# Substitutions in a minibinder against a Shewanella DP-EP family protein

The surface covered by this 65-residue minibinder was made of β-strands and their flanking loops, on a DP-EP family protein from Shewanella. A short binder strand paired with a target strand, while the binder's helices lay across neighboring side chains.

Target sequence: MSALNNQETIINVIVTLENNQPIFSYTDENNNPRSGDVVMTENGLISYNLIDKTARGLAFVGAAFSTPFDSVIDQVQVVNNGSTLQLSDSDQVIGNTEFRLILSNSTPGFSSHLLLSPDPEVINRPS

Starting binder: QNIYEYLARYDVEFFKGNPGLRISYKDLLEILKYQYEEAKKRGESKDELDMIKNQIDDLERDLAQ

This is the structural model for those sequences.
């Protein structure tokens, strides 16, 4: 199956801890490795699905952007009981935006700590 | 209090079914610094403090570019 045949891009986000530091990796729907970056040529939805292997009860809380006023991403939504982060891209602006996925732990007895991805970016290109 | 302190105190239950946080790297950095100081006050372990500090350092490097 190919993401090129869908109007939604779906990426699994695998989070582990190594030496108590979060490590992020990404796969497509078929568990093939990929980057977290997305190229958009039309309006669409990017869905990051969490696979939490940290034992901290992680959930998405949102995303941070390097250039929040660039209008590349229109909306950020947390769905699927915290397990999916959706970015809405109307493809009205040619360009790219860099961001970090933001997770927090929900384990009772811990204070909330944010865990951040190291990148990815969305690249809007003409269709 | 400012919005960064407010957001840093919320656990993940608030965001389930709500619009997700959409902030700048600068806003995120302020939240992380607040969380770091709160973790120090609570006496959290060196490993936990290091995790927060490393994320602060990473983000500061991005902002310096």
């Amino acid at each position: 199956m190919s993401a090129l045949n869908n109007q939604e891009t779906i990426i699994n986000v695998i989070v582990t801890l190594e030496n108590n530091q979060p490590i992020f990796s990404y796969t497509d729907e078929n568990n093939n490795p990929r980057s977290g970056d997305v190229v958009m040529t039309e309006n669409g939805l990017i869905s990051y699905n969490l696979i939490d292997k940290t034992a901290r009860g992680l959930a998405f809380v949102g995303a941070a952007f390097s250039t929040p006023f660039d209008s590349v991403i229109d909306q950020v939504q947390v769905v699927n009981n915290g397990s999916t982060l959706q970015l809405s891209d109307s493809d009205q602006v040619i360009g790219n935006t860099e961001f970090r996925l933001i997770l927090s732990n929900s384990t009772p007895g811990f204070s909330s700590h944010l865990l951040l991805s190291p990148d990815p970016e969305v690249i809007n290109r003409p269709s | 209090q400012n919005i960064y302190e407010y957001l840093a105190r919320y656990d993940v239950e608030f965001f389930k079914g709500n619009p997700g946080l959409r902030i700048s790297y600068k806003d995120l950095l302020e939240i992380l610094k607040y969380q770091y100081e709160e973790a120090k006050k609570r006496g959290e372990s060196k490993d936990e403090l290091d995790m927060i500090k490393n994320q602060i350092d990473d983000l500061e490097r991005d902002l310096a570019q």

All structures were computed, and each verdict on binding is a prediction drawn from a modeled interface, with nothing measured. Each mutant was built on the best design so far and compared with it. Substituted positions belong to the binder, and the partners they touch belong to the target.

## Ile23→Phe/Ser24→Tyr/Ile52→Arg/Asp58→Trp

In the binder's strand, Ile23 packed against Ala64 and Ile102, and Ser24 against Pro68. In its last helix, Ile52 touched His113 and Asp58 grazed Arg100. The predicted effect on binding was unfavorable.

Phe23 kept the strand pairing and reached Val61, Tyr24 stayed on Pro68, Arg52 bonded to the Ser112 backbone, and Trp58 made little contact. Binder Gly20 and Tyr25 lost hydrogen bonds to Val76 and Phe99, so the added bulk may have disturbed the fit.

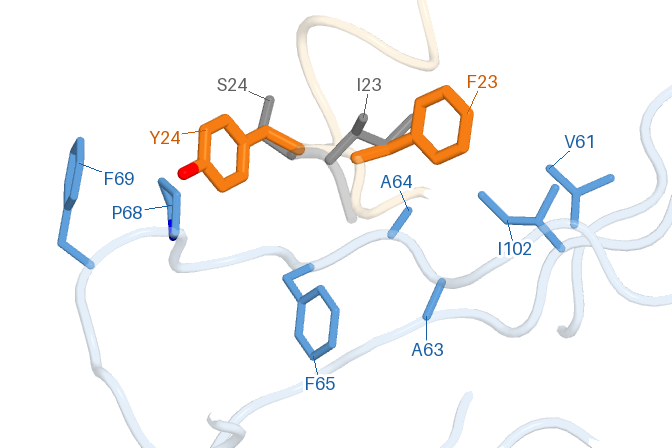
Ile23→Phe/Ser24→Tyr near Ala64, Pro68 and Ile102, with old side chains gray, new ones orange and target residues blue. These views use one predicted model apiece and draw its polar contacts as dashes; a bond that most other predictions lack is treated as absent in the text.

## Asn18→Arg/Ile23→Gln/Tyr25→Ala/Glu44→Asp

Tyr25 spread across Ala64, Phe65, Ser66, Phe99 and Arg100, near the packing of Ile23. Loop residue Asn18 brushed Val78, and Glu44 hydrogen-bonded to Ser111 and His113. In the modeled complex, this mutant bound far less favorably.

Gln23 and Ala25 kept only backbone bonds, while Arg18 and Asp44 hardly engaged the target. Stripping the packing from the paired strand was a likely cost.

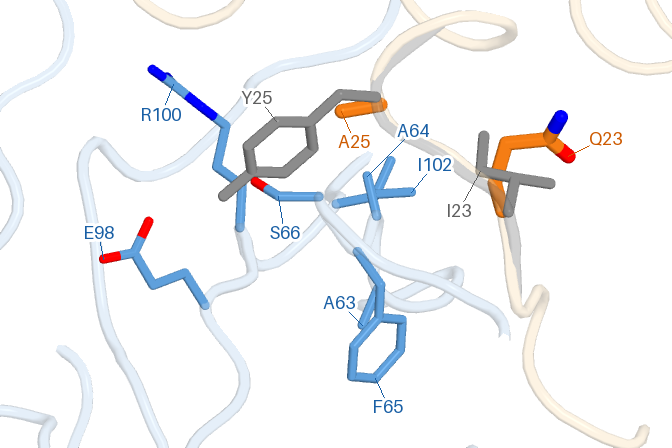
Tyr25→Ala/Ile23→Gln beside Ala64, Phe65, Arg100 and Ile102.

## Tyr25→Met/Asp58→Glu/Asp62→Glu

All three positions bordered Arg100: Tyr25 packed on it, Asp58 grazed it and Asp62 formed a salt bridge. Predicted binding held steady.

Met25 preserved most of the tyrosine's packing, suggesting that a ring was dispensable. Both glutamates paired with Arg100, although Glu58 also approached the like-charged Asp119.

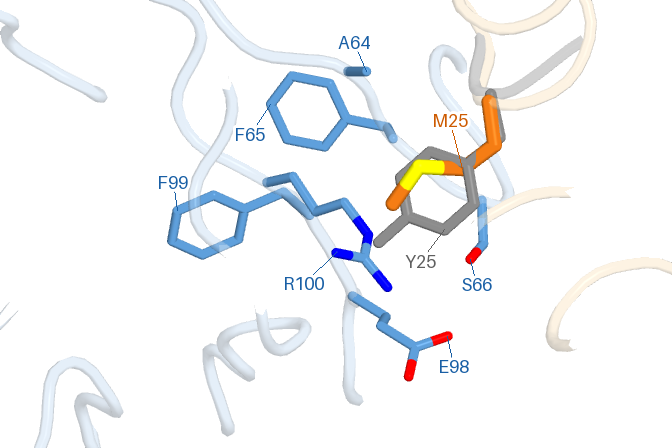
Tyr25→Met against Ala64, Phe65, Phe99 and Arg100.

## Leu28→Met/Arg42→Asp/Glu48→Lys/Leu59→Tyr

Leu28 rested on Ala64 and Leu116, and Leu59 on Arg100. Arg42 hydrogen-bonded to Ser111, while Glu48 bonded to Asn20 and formed a salt bridge with Arg56. These substitutions seemed to hurt predicted binding badly.

Met28 and Tyr59 widened their packing, but Asp42 lost contact and Lys48 merely lay against His113. Binder Glu44 and Asp47 also lost hydrogen bonds. The charge reversals probably disrupted this polar cluster.

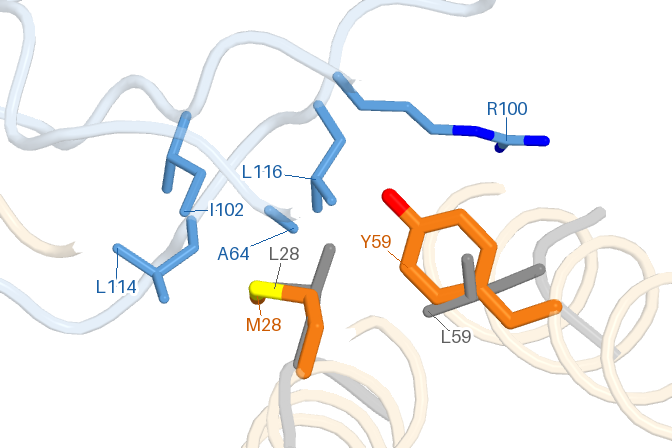
Leu28→Met/Leu59→Tyr among Ala64, Arg100, Ile102 and Leu116.

## Lys16→Arg/Leu21→Ala/Leu28→Phe

Lys16 touched Asn81, Leu21 packed on Val61 and paired with Val61 and Ala63, and Leu28 met Ala64 and Leu116. The model left affinity about where it was.

Ala21 kept only its backbone bond to Ala63. Arg16 bonded to Asn105 and Ser112, and Phe28 covered Ile102, Leu114 and Leu116, perhaps offsetting that loss.

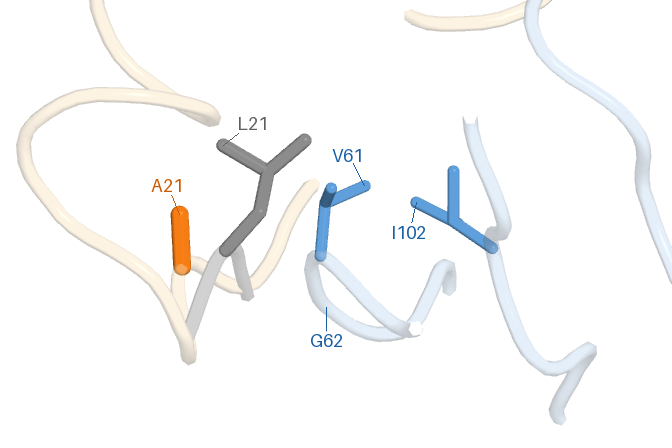
Leu21→Ala beside Val61, Gly62 and Ile102.

## Val12→Gln/Leu28→Trp/Gln35→Trp

Val12 packed against Ala59, Ser104 and Ser106. In the next helix, Leu28 touched Ala64 and Leu116, and Gln35 bonded to the backbone of Ser112 and Leu114. The prediction for binding was unfavorable.

Both tryptophans packed on Leu114, but Gln12 found no stable partner, and binder Phe15 and Ile23 lost packing. A polar residue at 12, or crowding by the rings, may have been responsible.

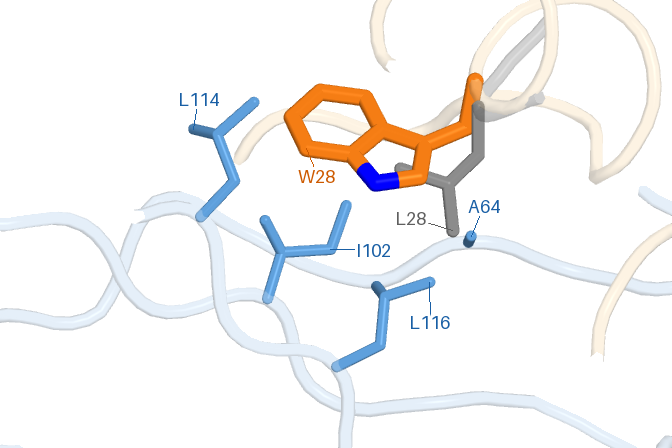
Leu28→Trp against Ala64, Ile102, Leu114 and Leu116.

## Asn18→Lys/Tyr25→Phe/Leu32→Ile/Gln35→Arg

Asn18 skimmed Val78, Tyr25 lay over the patch around Phe65, Leu32 touched Leu114 and Leu116, and Gln35 bonded to the Ser112 and Leu114 backbone. The mutant was modeled to bind about as favorably as the best design so far.

Phe25 kept the packing, so the tyrosine hydroxyl appeared unnecessary. Ile32 and Arg35 both still touched Leu114, and Lys18 remained peripheral.

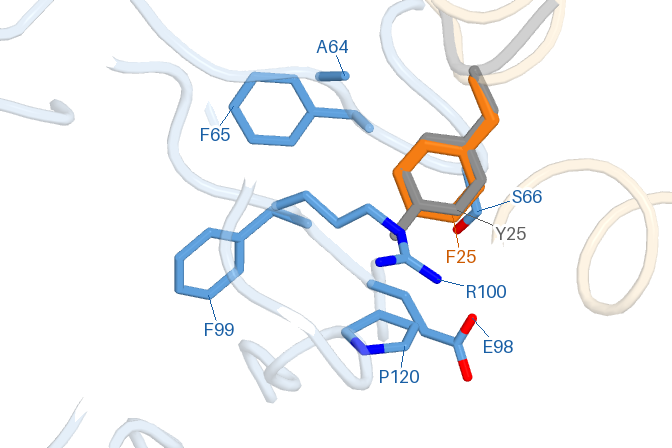
Tyr25→Phe among Ala64, Phe65, Phe99 and Arg100.

## Lys16→Gln/Leu21→Phe/Glu44→Pro/Glu48→His

Lys16 touched Asn81 and Leu21 touched Val61. Glu44 bonded to Ser111 and His113, and Glu48 to Asn20 and Arg56. Predicted binding deteriorated.

Gln16 bonded to Ser104 and Phe21 reached Ile102, but Pro44 lost contact and His48 only packed on His113. Removing both acids plausibly outweighed the gains.

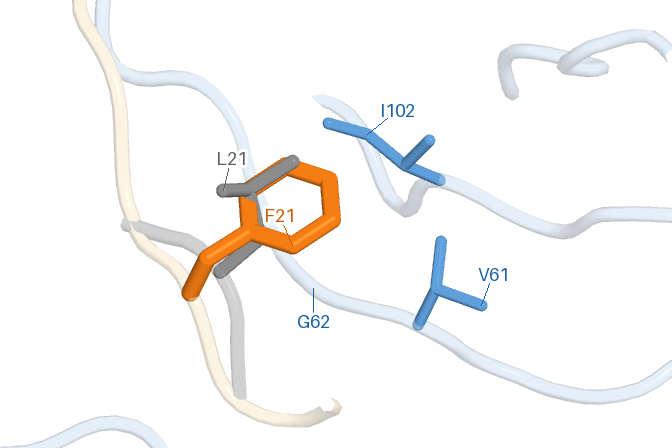
Leu21→Phe near Val61, Gly62 and Ile102.

## Asp11→Gln/Arg22→Met/Asp47→Thr

Asp11 had no stable partner, Arg22 lay on Phe65 and Val76 and bonded to the Ile73 backbone, and Asp47 engaged Asn20. These substitutions seemed not to matter for predicted binding.

Gln11 bonded to Ser112 and Thr47 still touched Asn20. Met22 packed on Phe65, Ile73 and Val76, suggesting that a long, flexible chain could serve without a charge.

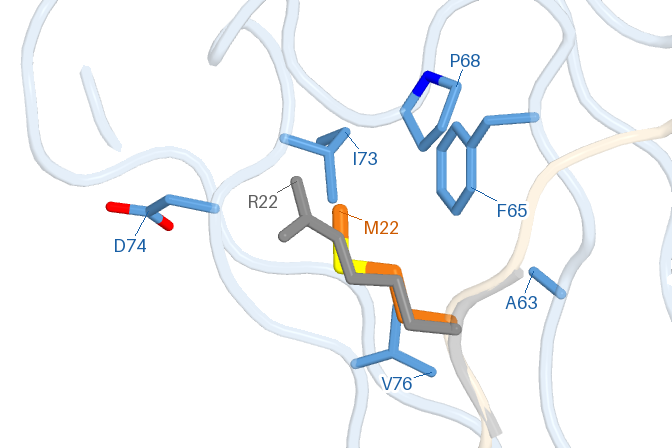
Arg22→Met against Phe65, Ile73 and Val76.

## Asp11→Ser/Leu32→Lys/Gln35→Glu

Asp11 was free of steady contacts, Leu32 covered Leu114 and Leu116, and Gln35 bonded to the Ser112 and Leu114 backbone. Modeled affinity remained much as before.

Ser11 touched Leu114, and both Lys32 and Glu35 bonded to its backbone. Lys32 also packed on Leu116, its hydrocarbon stem probably standing in for leucine.

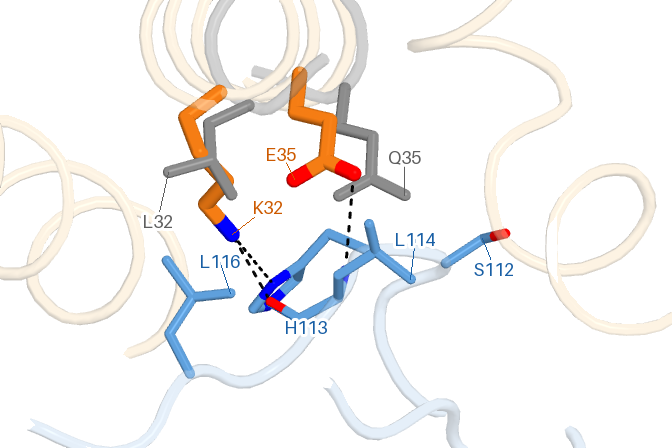
Gln35→Glu/Leu32→Lys along Ser112, His113, Leu114 and Leu116.

## Tyr25→Lys/Met51→Leu/Ile52→Val/Asp62→Glu

Tyr25 covered the patch around Phe65, Met51 touched Pro22 and Leu115, Ile52 touched His113, and Asp62 paired with Arg100. The predicted effect was favorable, and this mutant became the best design so far.

Lys25 retained much of the packing and added a hydrogen bond to Ser66. Leu51 stayed on Pro22, Val52 on His113 and Glu62 on Arg100. The new bond may have helped, but Lys25 near Arg100 and Glu62 near Glu98 brought like charges together, so the contacts explained the gain only partly.

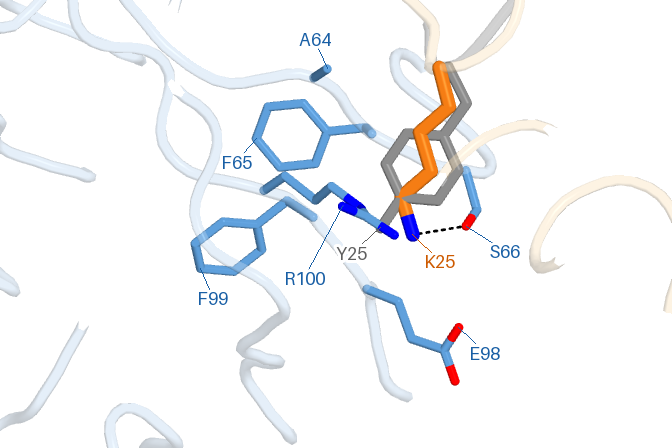
Tyr25→Lys among Ala64, Phe65, Ser66 and Arg100.

## Arg22→Lys/Leu28→Ala/Glu48→Met

Arg22 packed on Phe65 and Val76 and bonded to the Pro68 and Ile73 backbone. Leu28 touched Ala64 and Leu116, and Glu48 engaged Asn20 and Arg56. In the model, binding was about as favorable as before.

Lys22 reproduced the arginine's contacts, Ala28 largely withdrew, and Met48 traded polar bonds for packing on His113. New packing by binder Ile31 and Leu32 may have compensated. Evidently the Arg56 salt bridge could be spared here.

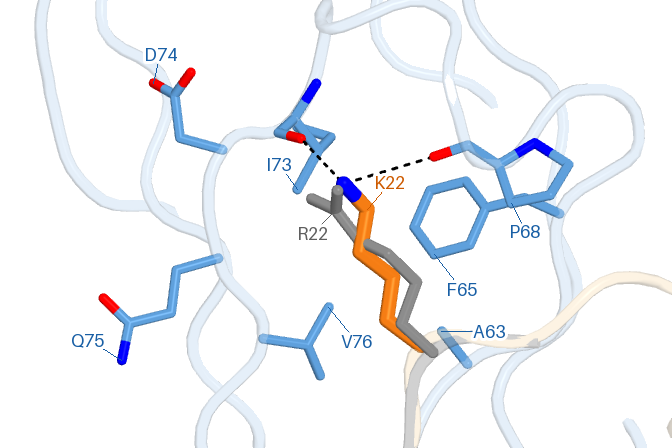
Arg22→Lys beside Phe65, Pro68, Ile73 and Val76.

## Asn18→Arg/Ser24→Asn/Glu44→Ile/Glu62→Lys

Asn18 brushed Val78, Ser24 touched Pro68, Glu44 bonded to His113, and Glu62 paired with Arg100. Predicted binding deteriorated sharply.

Arg18 and Asn24 changed little, while Ile44 exchanged the hydrogen bond for packing on Ser111. Lys62 found Asp119 but set a positive charge beside Arg100, a likely penalty with binder Lys25 already nearby.

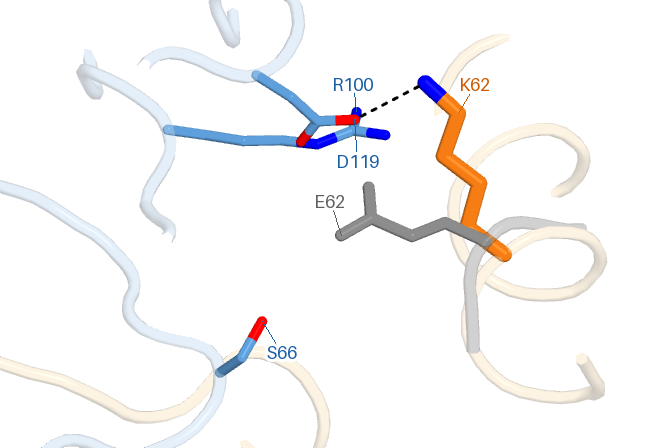
Glu62→Lys near Arg100 and Asp119.

## Gly17→Lys/Glu44→Asp/Glu48→Asp

Gly17 had no steady contact, Glu44 bonded to His113, and Glu48 engaged Asn20 and Arg56. The substitutions seemed to help predicted binding and were carried forward together.

Asp44 bonded to both Ser111 and His113, and Asp48 kept the Arg56 bridge while packing on His113. Lys17 found no partner, but binder Val12 settled against Ser112, His113 and Leu114. The shorter acids may have let this region fit more closely, although Asp44 had also appeared in the much poorer mutant containing Ala25.

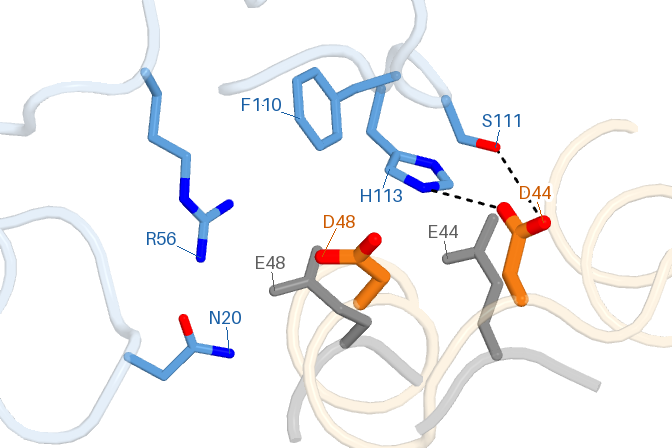
Glu48→Asp/Glu44→Asp near Arg56, Ser111 and His113.

## Glu13→Arg/Asn18→Asp/Arg22→Ile/Asp58→Ala

Glu13 and Asn18 grazed Ser112 and Val61, respectively. Arg22 packed on Phe65 and bonded to Ile73, and Asp58 now formed a salt bridge with Arg100. The model put affinity far lower than before.

Arg13 and Asp18 had no stable partners, Ile22 packed without a hydrogen bond, and Ala58 gave up the bridge. That loss, along with binder Val12 leaving its patch, probably contributed.

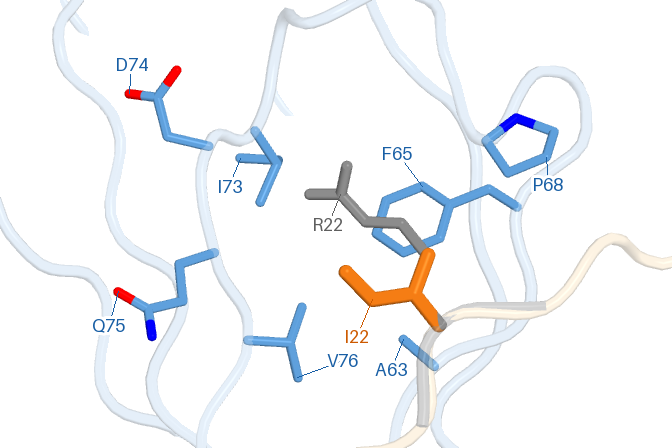
Arg22→Ile near Phe65, Ile73 and Val76.

## Arg22→Asn/Leu59→Phe/Glu62→Arg

Arg22 engaged Phe65 and Ile73, while Leu59 packed on Arg100 and Glu62 paired with it. The predicted effect on binding was strongly unfavorable.

The binder shifted on the target, leaving Asn22 on Phe69, Phe59 on Arg100 and Leu116, and Arg62 on Pro118. Shortening residue 22 and reversing the charge at 62 may have removed anchors for the earlier placement.

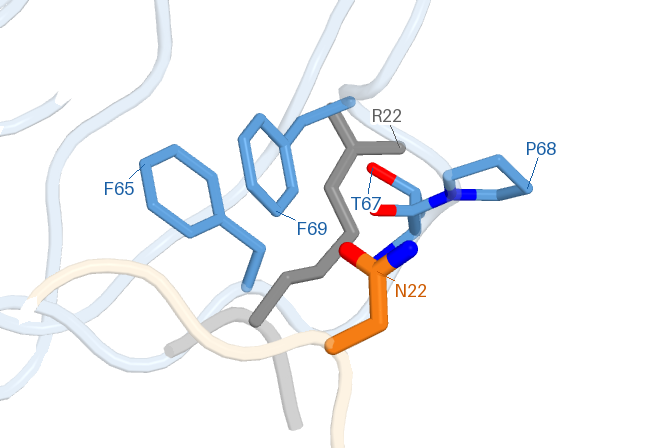
Arg22→Asn near Phe65, Pro68 and Phe69, with the old binder laid onto the new pose.

## Val12→Lys/Arg22→Phe/Asp44→Glu/Leu51→Phe

Val12 packed on Ser112, His113 and Leu114, and Arg22 on Phe65 and Ile73. Asp44 bonded to Ser111 and His113, and Leu51 touched Pro22. The modeled mutant bound less favorably than the best design so far.

Both phenylalanines packed widely, but Lys12 lost contact, Glu44 bonded only to His113, and binder Phe15 and Lys16 lost partners. Extra aromatic surface apparently could not make up for loosening the helix around position 12.

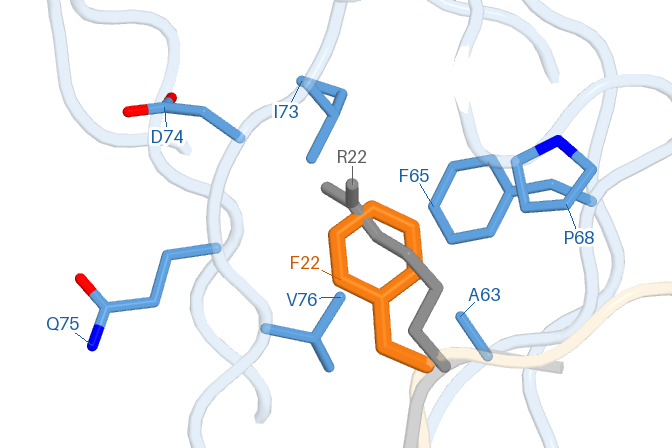
Arg22→Phe among Phe65, Pro68, Ile73 and Val76.

## The final design

The best design overall carried Gly17→Lys/Tyr25→Lys/Glu44→Asp/Glu48→Asp/Met51→Leu/Ile52→Val/Asp62→Glu. It was predicted to bind far better than the starting binder, with a confidently modeled interface.

Final binder: QNIYEYLARYDVEFFKKNPGLRISKKDLLEILKYQYEEAKKRGDSKDDLDLVKNQIDDLERELAQ

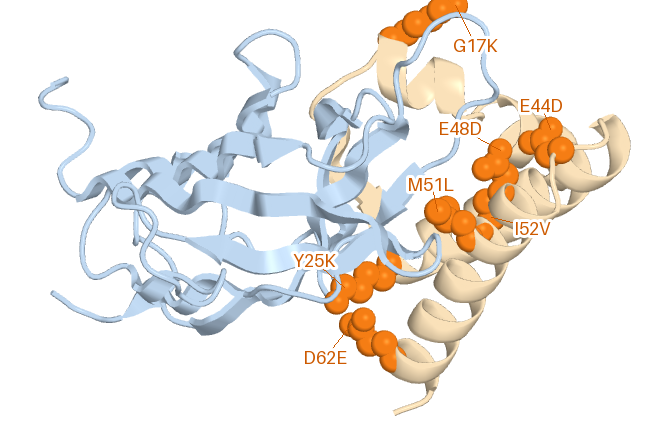
The whole final complex, with the target pale blue, the binder pale orange and side chains that differ from the start as orange spheres.

## What this target wants from a binder

Because substitutions came in groups, preferences at single positions remain inferences. The predictions favored a binder segment, Gly20 to Lys25, whose backbone paired with target Val61, Ala63 and Phe65. Along it, they favored isoleucine at 23, a long, flexible side chain at 22 (Arg, Lys or Met), and one at 25 large enough to cover target Ala64 and Phe99, with lysine in the best design.

Around target Ser111 to Leu116, the predictions favored a small hydrophobic residue at binder position 12 and short acids at 44 and 48, the latter also reaching target Arg56. Binder Gln55 bonded to the backbone there, while positions 28, 32 and 35 tolerated variety. Target Arg100 was best met by acids at binder 58 and 62, with leucine at 59.

The predictions argued against positive charge at binder 48 or 62, long polar residues at 12, and stripping the packing from 23 and 25. Large aromatic substitutions often added contacts, but no mutant carrying one improved predicted binding.